Scientist: The target is integration host factor subunit alpha: MGALTKAEMAERLYEELGLNKREAKELVELFFEEIRHALEENEQVKLSGFGNFDLRDKRQRPGRNPKTGEEIPITARRVVTFRPGQKLKARVEAYAGTKP

The starting minibinder is: DIEVEMDLEDLSSDGIIEMGKKAAKKLADLYADKEDKETAKKNYEELKNRKPRKVKKSSPSIIKILIEIYSDLFIELVLEILLELQ

Predicted structure:
């Protein structure tokens, strides 16, 4: 039981909040889907203490169709970046500091 | 410092979880390397005539830390969402 998965989160919700397993699974899905949707709409997502999801545009670059030689630009695309927040950093650092 | 990227068109709910996992793993490696490098050099000079050894490597403990953080954060955010629905 060492992997962080939506199923593991749903199990915690079932145990902690008294939701049935179907409800817990749906809430986990809804939570992450809301985050994904906000990012898709070009909105920053800040999870206090955990970290920030930001958007960054990668610029359009030249490219071409290898069959025809016709120039087909590599389209600009958007990437999501995640930067860890202070609570996440502190917890990971505390783990590393207690090294055997 | 630590930053993880993913193309937006490839993003999924599982992808959001993976970004968090990757960030936590990078942080764990960074903190272990930085502290170990300074301390290990000093300890190596003192321990040349001793035997205790620790092998540092990725371990299931990093995943456990991430599970704890995600669980706490998710529970708080779910409660926050539920409160806003009222």
């Amino acid at each position: 039981m060492g992997a962080l998965t939506k199923a593991e989160m749903a199990e915690r919700l079932y145990e902690e909040l008294g939701l049935n397993k179907r409800e817990a699974k749906e809430l986990v899905e809804l939570f992450f889907e809301e985050i994904r949707h906000a990012l898709e709409e070009n909105e920053q997502v800040k999870l206090s203490g955990f970290g920030n999801f930001d958007l960054r545009d990668k610029r359009q670059r030249p490219g071409r169709n290898p069959k025809t030689g016709e120039e087909i630009p590599i389209t600009a695309r958007r990437v999501v970046t995640f930067r860890p927040g202070q609570k996440l950093k502190a917890r990971v650092e505390a783990y590393a500091g207690t090294k055997p | 410092d630590i930053e993880v990227e993913m193309d937006l068109e490839d993003l999924s709910s599982d992808g959001i979880i993976e970004m968090g996992k990757k960030a936590a793993k990078k942080l764990a490696d960074l903190y272990a390397d930085k502290e170990d490098k300074e301390t290990a050099k000093k300890n190596y000079e003192e321990l040349k005539n001793r035997k205790p050894r620790k092998v540092k490597k990725s371990s299931p403990s990093i995943i456990k830390i991430l599970i704890e953080i995600y669980s706490d954060l998710f529970i708080e955010l779910v409660l926050e969402i539920l409160l806003e629905l009222q």

How does it sit?

Colleague: Binder V4, M6 and L8 pair backbones with a target strand. The binder's first helix rests I16 against target F32, I35, R36 and F53, while its third helix reaches target F31. All structures and outcomes here are computed predictions, not measurements.

Scientist: What would you expect from I16Y/L27Q/K56I/I69M in the binder?

Colleague: Expect much weaker binding. No reliable pose emerges. Tyrosine may crowd the site I16 fills, and glutamine may suit target L88 and V92 less than L27 does, but neither substitution is isolated.

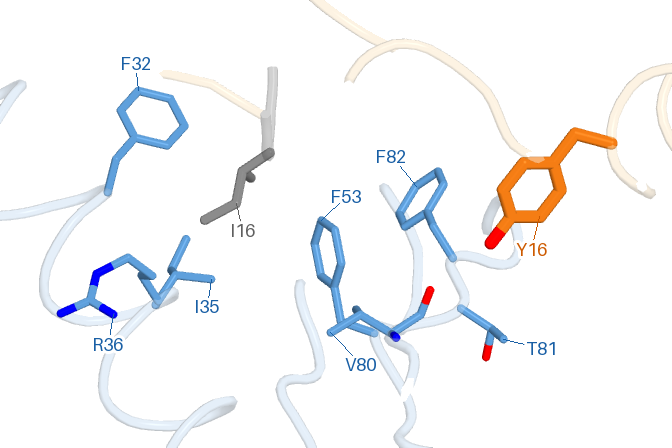
I16Y overlaid on the earlier pose near target F32, I35 and F53, with the old side chain gray, the new orange and target residues blue. Each close-up shows one of several predicted models, with close polar atoms joined by dashes; a bond that most other predictions lack is treated as absent in the text.

Scientist: Does I67T/Y70L gain or lose affinity?

Colleague: Neither; predicted affinity is about conserved. In the third helix, L70 meets target L13 and F31, where tyrosine grazed M9 and F32. Binder I17 loses target L4 and M9, perhaps offsetting that.

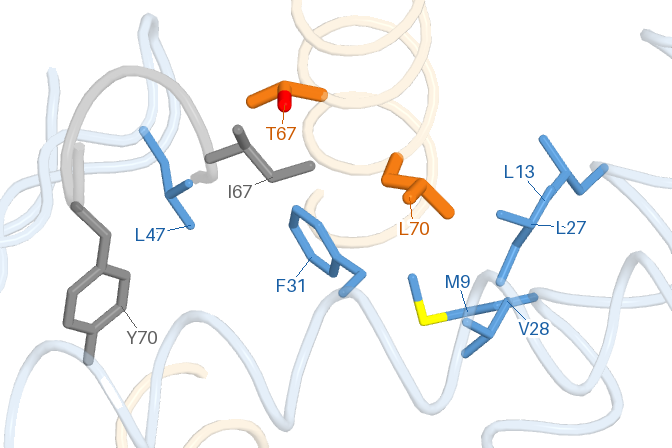
Y70L and I67T near target L13, F31 and L47, with the old binder overlaid.

Scientist: Would E5L/I16Y/I63Y/F74W bind any differently?

Colleague: Yes, far more weakly in the prediction, with no dependable placement. Leucine cannot keep E5's salt bridges to target R56 and K58, W74 adds bulk at a position that met target F31, and I16Y recurs. Any could contribute.

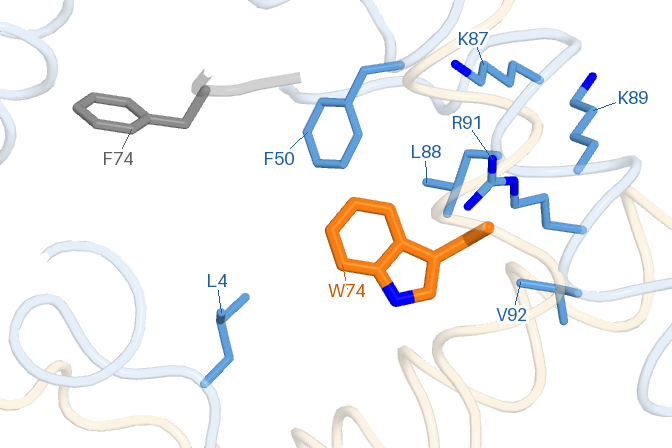
F74W overlaid on the earlier pose near target L4, F50 and L88.

Scientist: What should I expect from I16Q/V78A?

Colleague: Expect much weaker binding, again without a trustworthy pose. Binder V78 has no stable target contact, so I suspect the polar glutamine in I16's largely hydrophobic site, though alanine could disturb the binder's own packing.

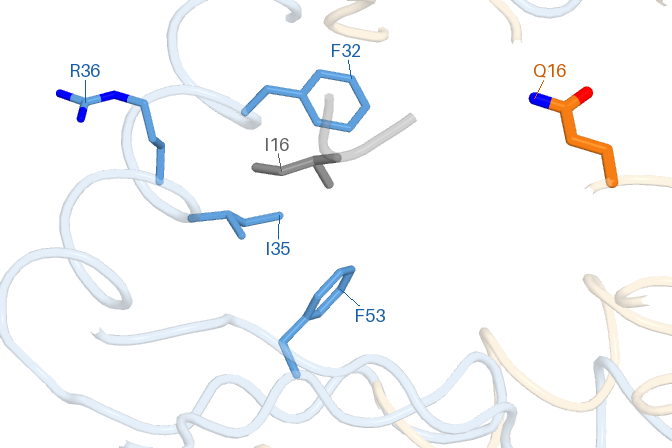
I16Q overlaid on the earlier pose near target F32, I35 and F53.

Scientist: Does D7N/L8I/I16A/A28G gain or lose affinity?

Colleague: It loses predicted affinity. The salt bridge from binder D7 to target R77 becomes a hydrogen bond, position 8 loses target E40 and L55, and the shorter A16 misses target R36. Glycine may also loosen the first helix.

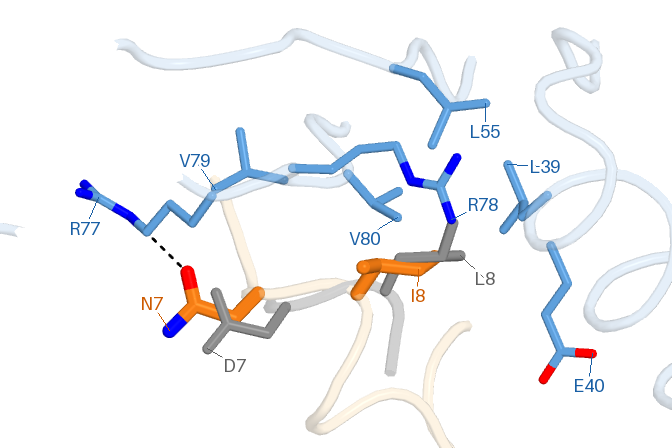
L8I and D7N near target L39, R77 and V80.

Scientist: Would V4I/L11E/S13L/I16Y change binding?

Colleague: Yes, modelled binding is far weaker, with no credible pose. Glutamate puts charge where L11 met target L39, and leucine lacks S13's hydroxyl for bonding to target K6. I16Y is again a suspect, though never changed alone.

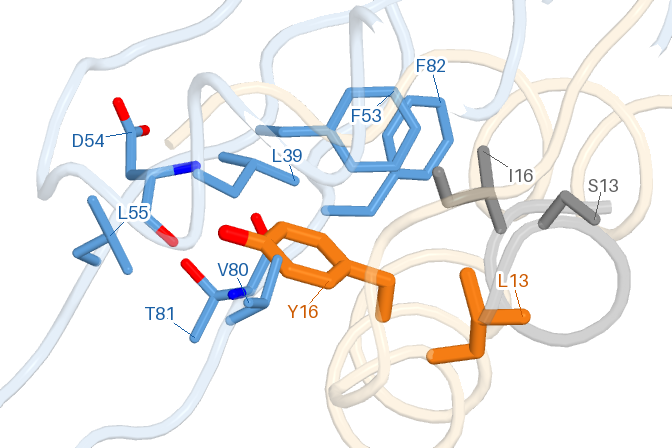
I16Y and S13L overlaid on the earlier pose, with target L39, F53 and V80.

Scientist: What would you expect from S12Y/I69L?

Colleague: Expect weaker binding, likely. Y12, like serine, only skims target R36, and L69 brushes target L13 and L17. Binder L8 and L11 both lose target L39, suggesting their loop sits less snugly.

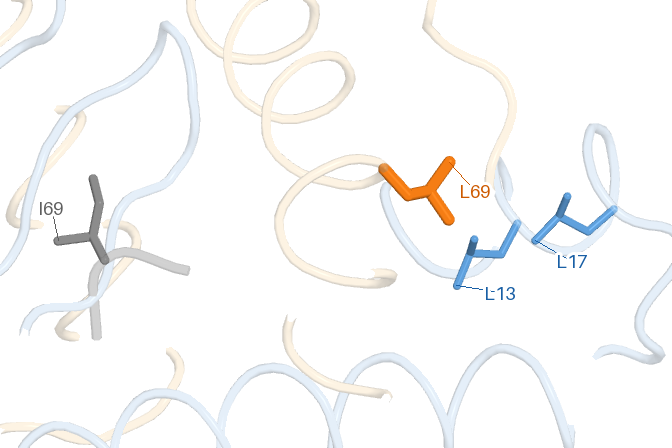
I69L near target L13 and L17, with the old binder overlaid.

Scientist: Does D7N/M19H/Y31E/F74Y gain or lose affinity?

Colleague: It loses a great deal in the prediction, and its placement is uncertain. Histidine may fit poorly where M19 lay against target F53, V80 and F82, while glutamate at 31 could repel target E93.

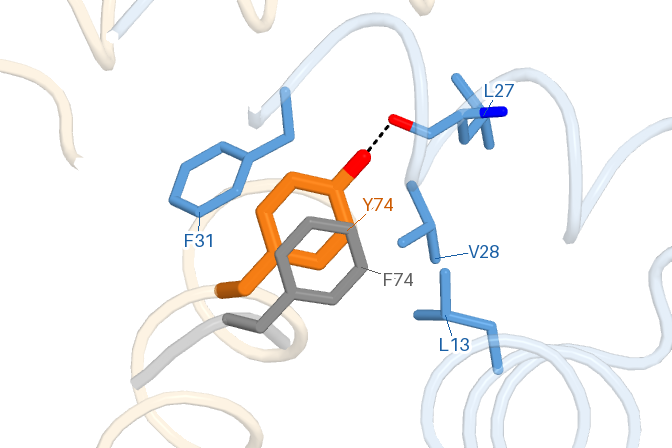
F74Y with target L13, L27, V28 and F31.

Scientist: Would I2F/A28S bind differently?

Colleague: Yes, more weakly, as modelled. F2 keeps isoleucine's contact with target P84, and S28 remains peripheral. Binder L8 loses target L39 and E40, but the local contacts don't explain why.

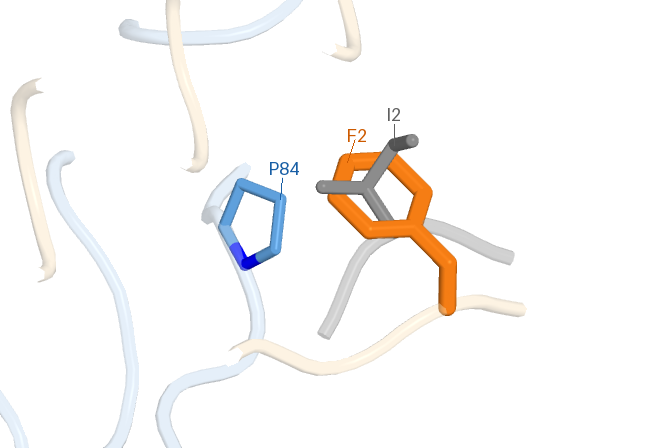
I2F beside target P84.

Scientist: What would you expect from S13D/E35F?

Colleague: Expect much stronger binding. At the start of the first helix, serine's hydrogen bond to target K6 gives way to aspartate salt bridges with K6 and R36. Loop residue 35 now lies against target A96 rather than grazing it, the pose shifts, and binder D36 bonds to A96's backbone. Either substitution could help, and both enter the running best.

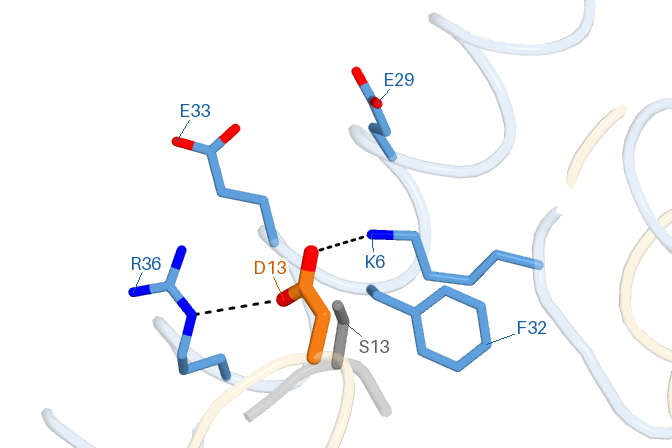
S13D near target K6, F32 and R36.

Scientist: Does D36S/I62V/L66R/L73M gain or lose against that running best?

Colleague: It loses heavily in predicted affinity, and the pose moves. S36 drops the backbone bonds to target A96 and G97, and V62 lets go of target L17 and L27. R66 leaves target L13 and F31, a greasy patch probably unsuited to charge.

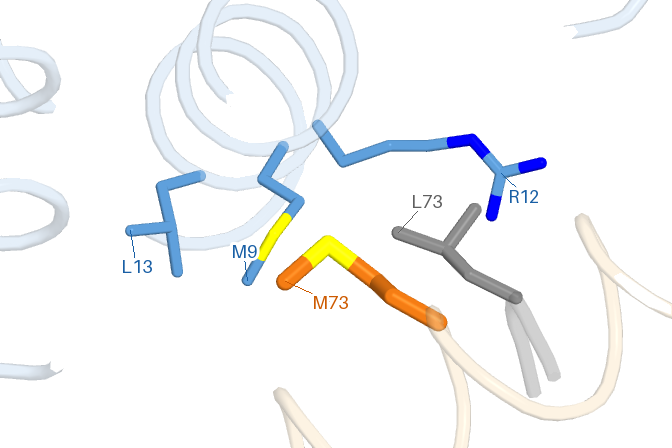
L73M near target M9, R12 and L13, with the old binder overlaid.

Scientist: Would L11K/L66W/F74Y/L77D bind differently?

Colleague: No, predicted binding is essentially unchanged. K11 trades packing against target R36 and L39 for a salt bridge to E40. The aromatic W66 and Y74 keep their predecessors' hydrophobic partners, and D77 still meets target L4. None is carried forward.

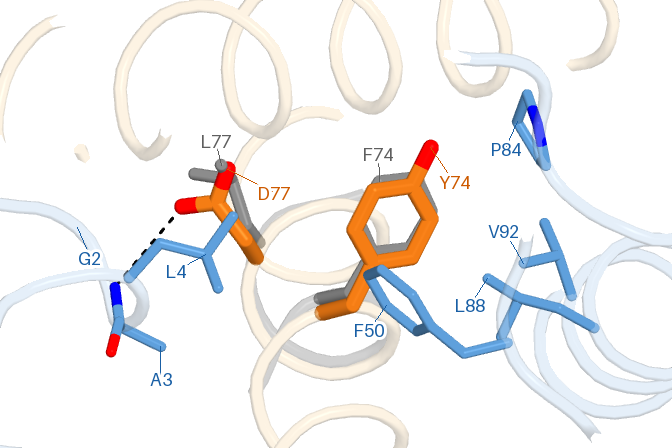
F74Y and L77D near target L4, F50 and L88.

Scientist: What should I expect from I17V/D36Q?

Colleague: Expect much weaker binding. The pose shifts, V17 swaps target K6 for L4, and Q36 loses the backbone bonds to target A96 and G97. Since S36 loses them too, aspartate may help shape this loop.

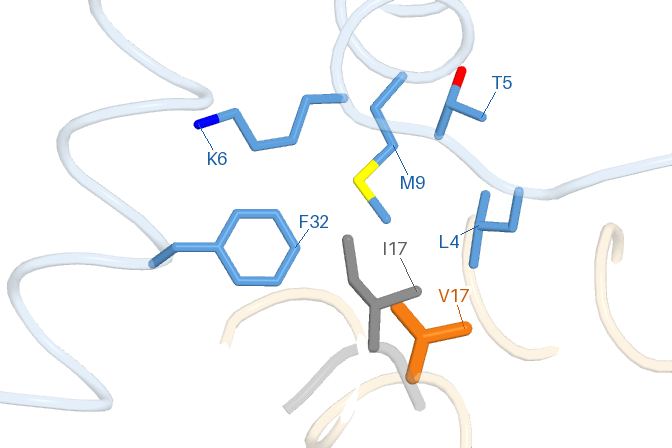
I17V near target L4, K6 and F32.

Scientist: Does L11K/A40P gain or lose affinity?

Colleague: It loses substantially in the prediction. K11 again pairs with target E40, as in the tolerated variant. P40 presses on target Y95, which alanine only brushed, and binder D36's backbone bonds vanish. Proline plausibly distorts the second helix and the preceding loop.

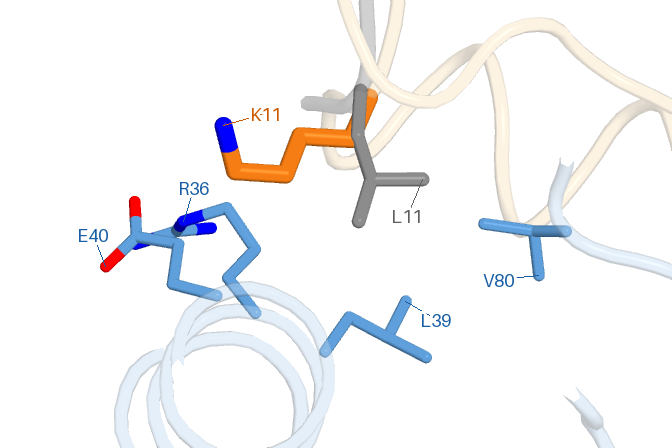
L11K near target R36, L39 and E40.

Scientist: Would L47I/E76L change binding?

Colleague: No, computed binding stays about level, so the running best stands. I47 keeps target Y95 and adds a backbone hydrogen bond to target R12, perhaps compensating for E76's lost salt bridge to that arginine.

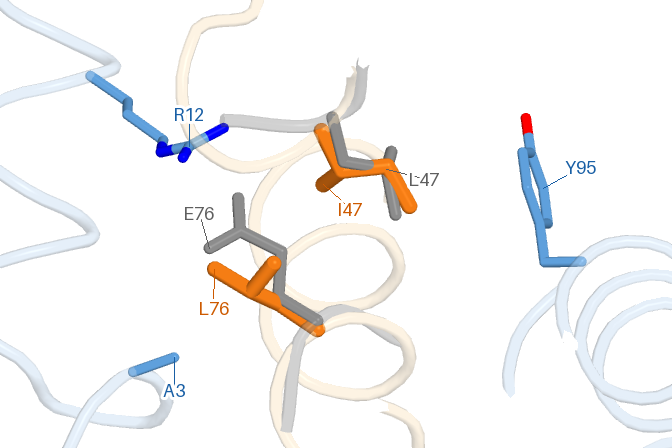
L47I and E76L with target A3, R12 and Y95.

Scientist: What would you expect from V55I/Y70W/S71A/E76F?

Colleague: Expect stronger binding, probably. W70 keeps tyrosine's contacts with target L4, M9, F32 and F50 and adds F31, I35, L47 and F53. F76 trades target A3 and R12 for M1, while positions 55 and 71 keep their partners. The larger ring at 70 may fill the hydrophobic pocket better, though it isn't isolated. All four join the running best.

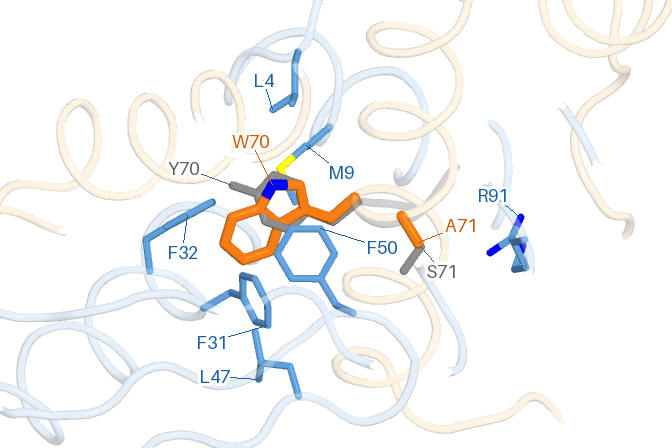
Y70W and S71A near target F31, F32, L47 and F50.

Scientist: Does P52A/L66I/L73I/L79Y gain or lose affinity?

Colleague: Predicted affinity falls sharply, despite new hydrogen bonds from Y79 to the backbone of target Y95 and A96. A52 loses target E15, and binder positions 48 and 73 lose target M1. A looser loop or beta-branched side chains in the third helix may contribute.

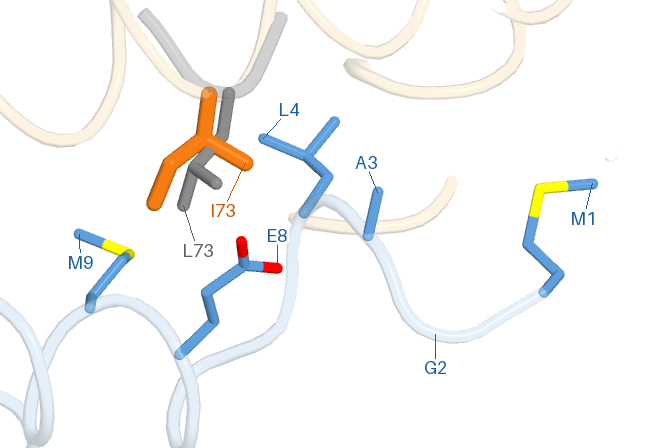
L73I near target M1, L4, E8 and M9.

Scientist: Which design is best overall?

Colleague: The one carrying S13D/E35F/V55I/Y70W/S71A/E76F, predicted to bind far better than the start, with a confidently modelled interface: DIEVEMDLEDLSDDGIIEMGKKAAKKLADLYADKFDKETAKKNYEELKNRKPRKIKKSSPSIIKILIEIWADLFIFLVLEILLELQ

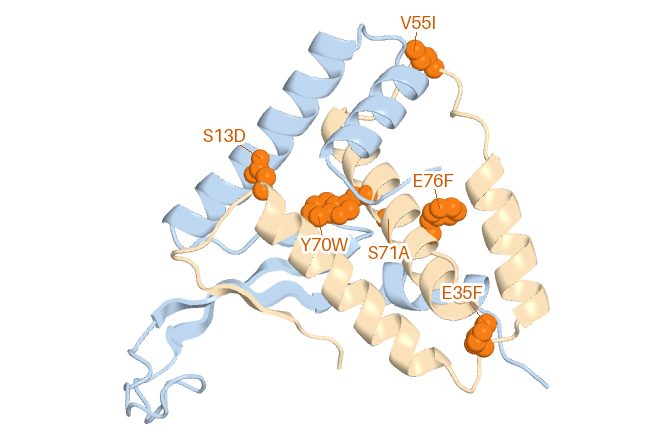
The final complex, with the target pale blue, the binder pale orange and changed side chains as orange spheres.

Scientist: What does this target want from a binder?

Colleague: The predictions favor backbone pairing from binder positions 4, 6 and 8, with acidic residues at 3, 5 and 7 facing target R56, K58 and R77. They favor hydrophobic L8, I16 and M19, aspartate at 13 between target K6 and R36, and a loop holding F35 and D36 against target A96. In the third helix, they favor a large aromatic at 70, flanked by nonpolar residues at 62, 66 and 73.

Because substitutions come in groups, the cautions are inferences: avoid tyrosine, glutamine or alanine at 16, arginine at 66, proline at 40, and replacements for D36 that release its loop from the target's backbone.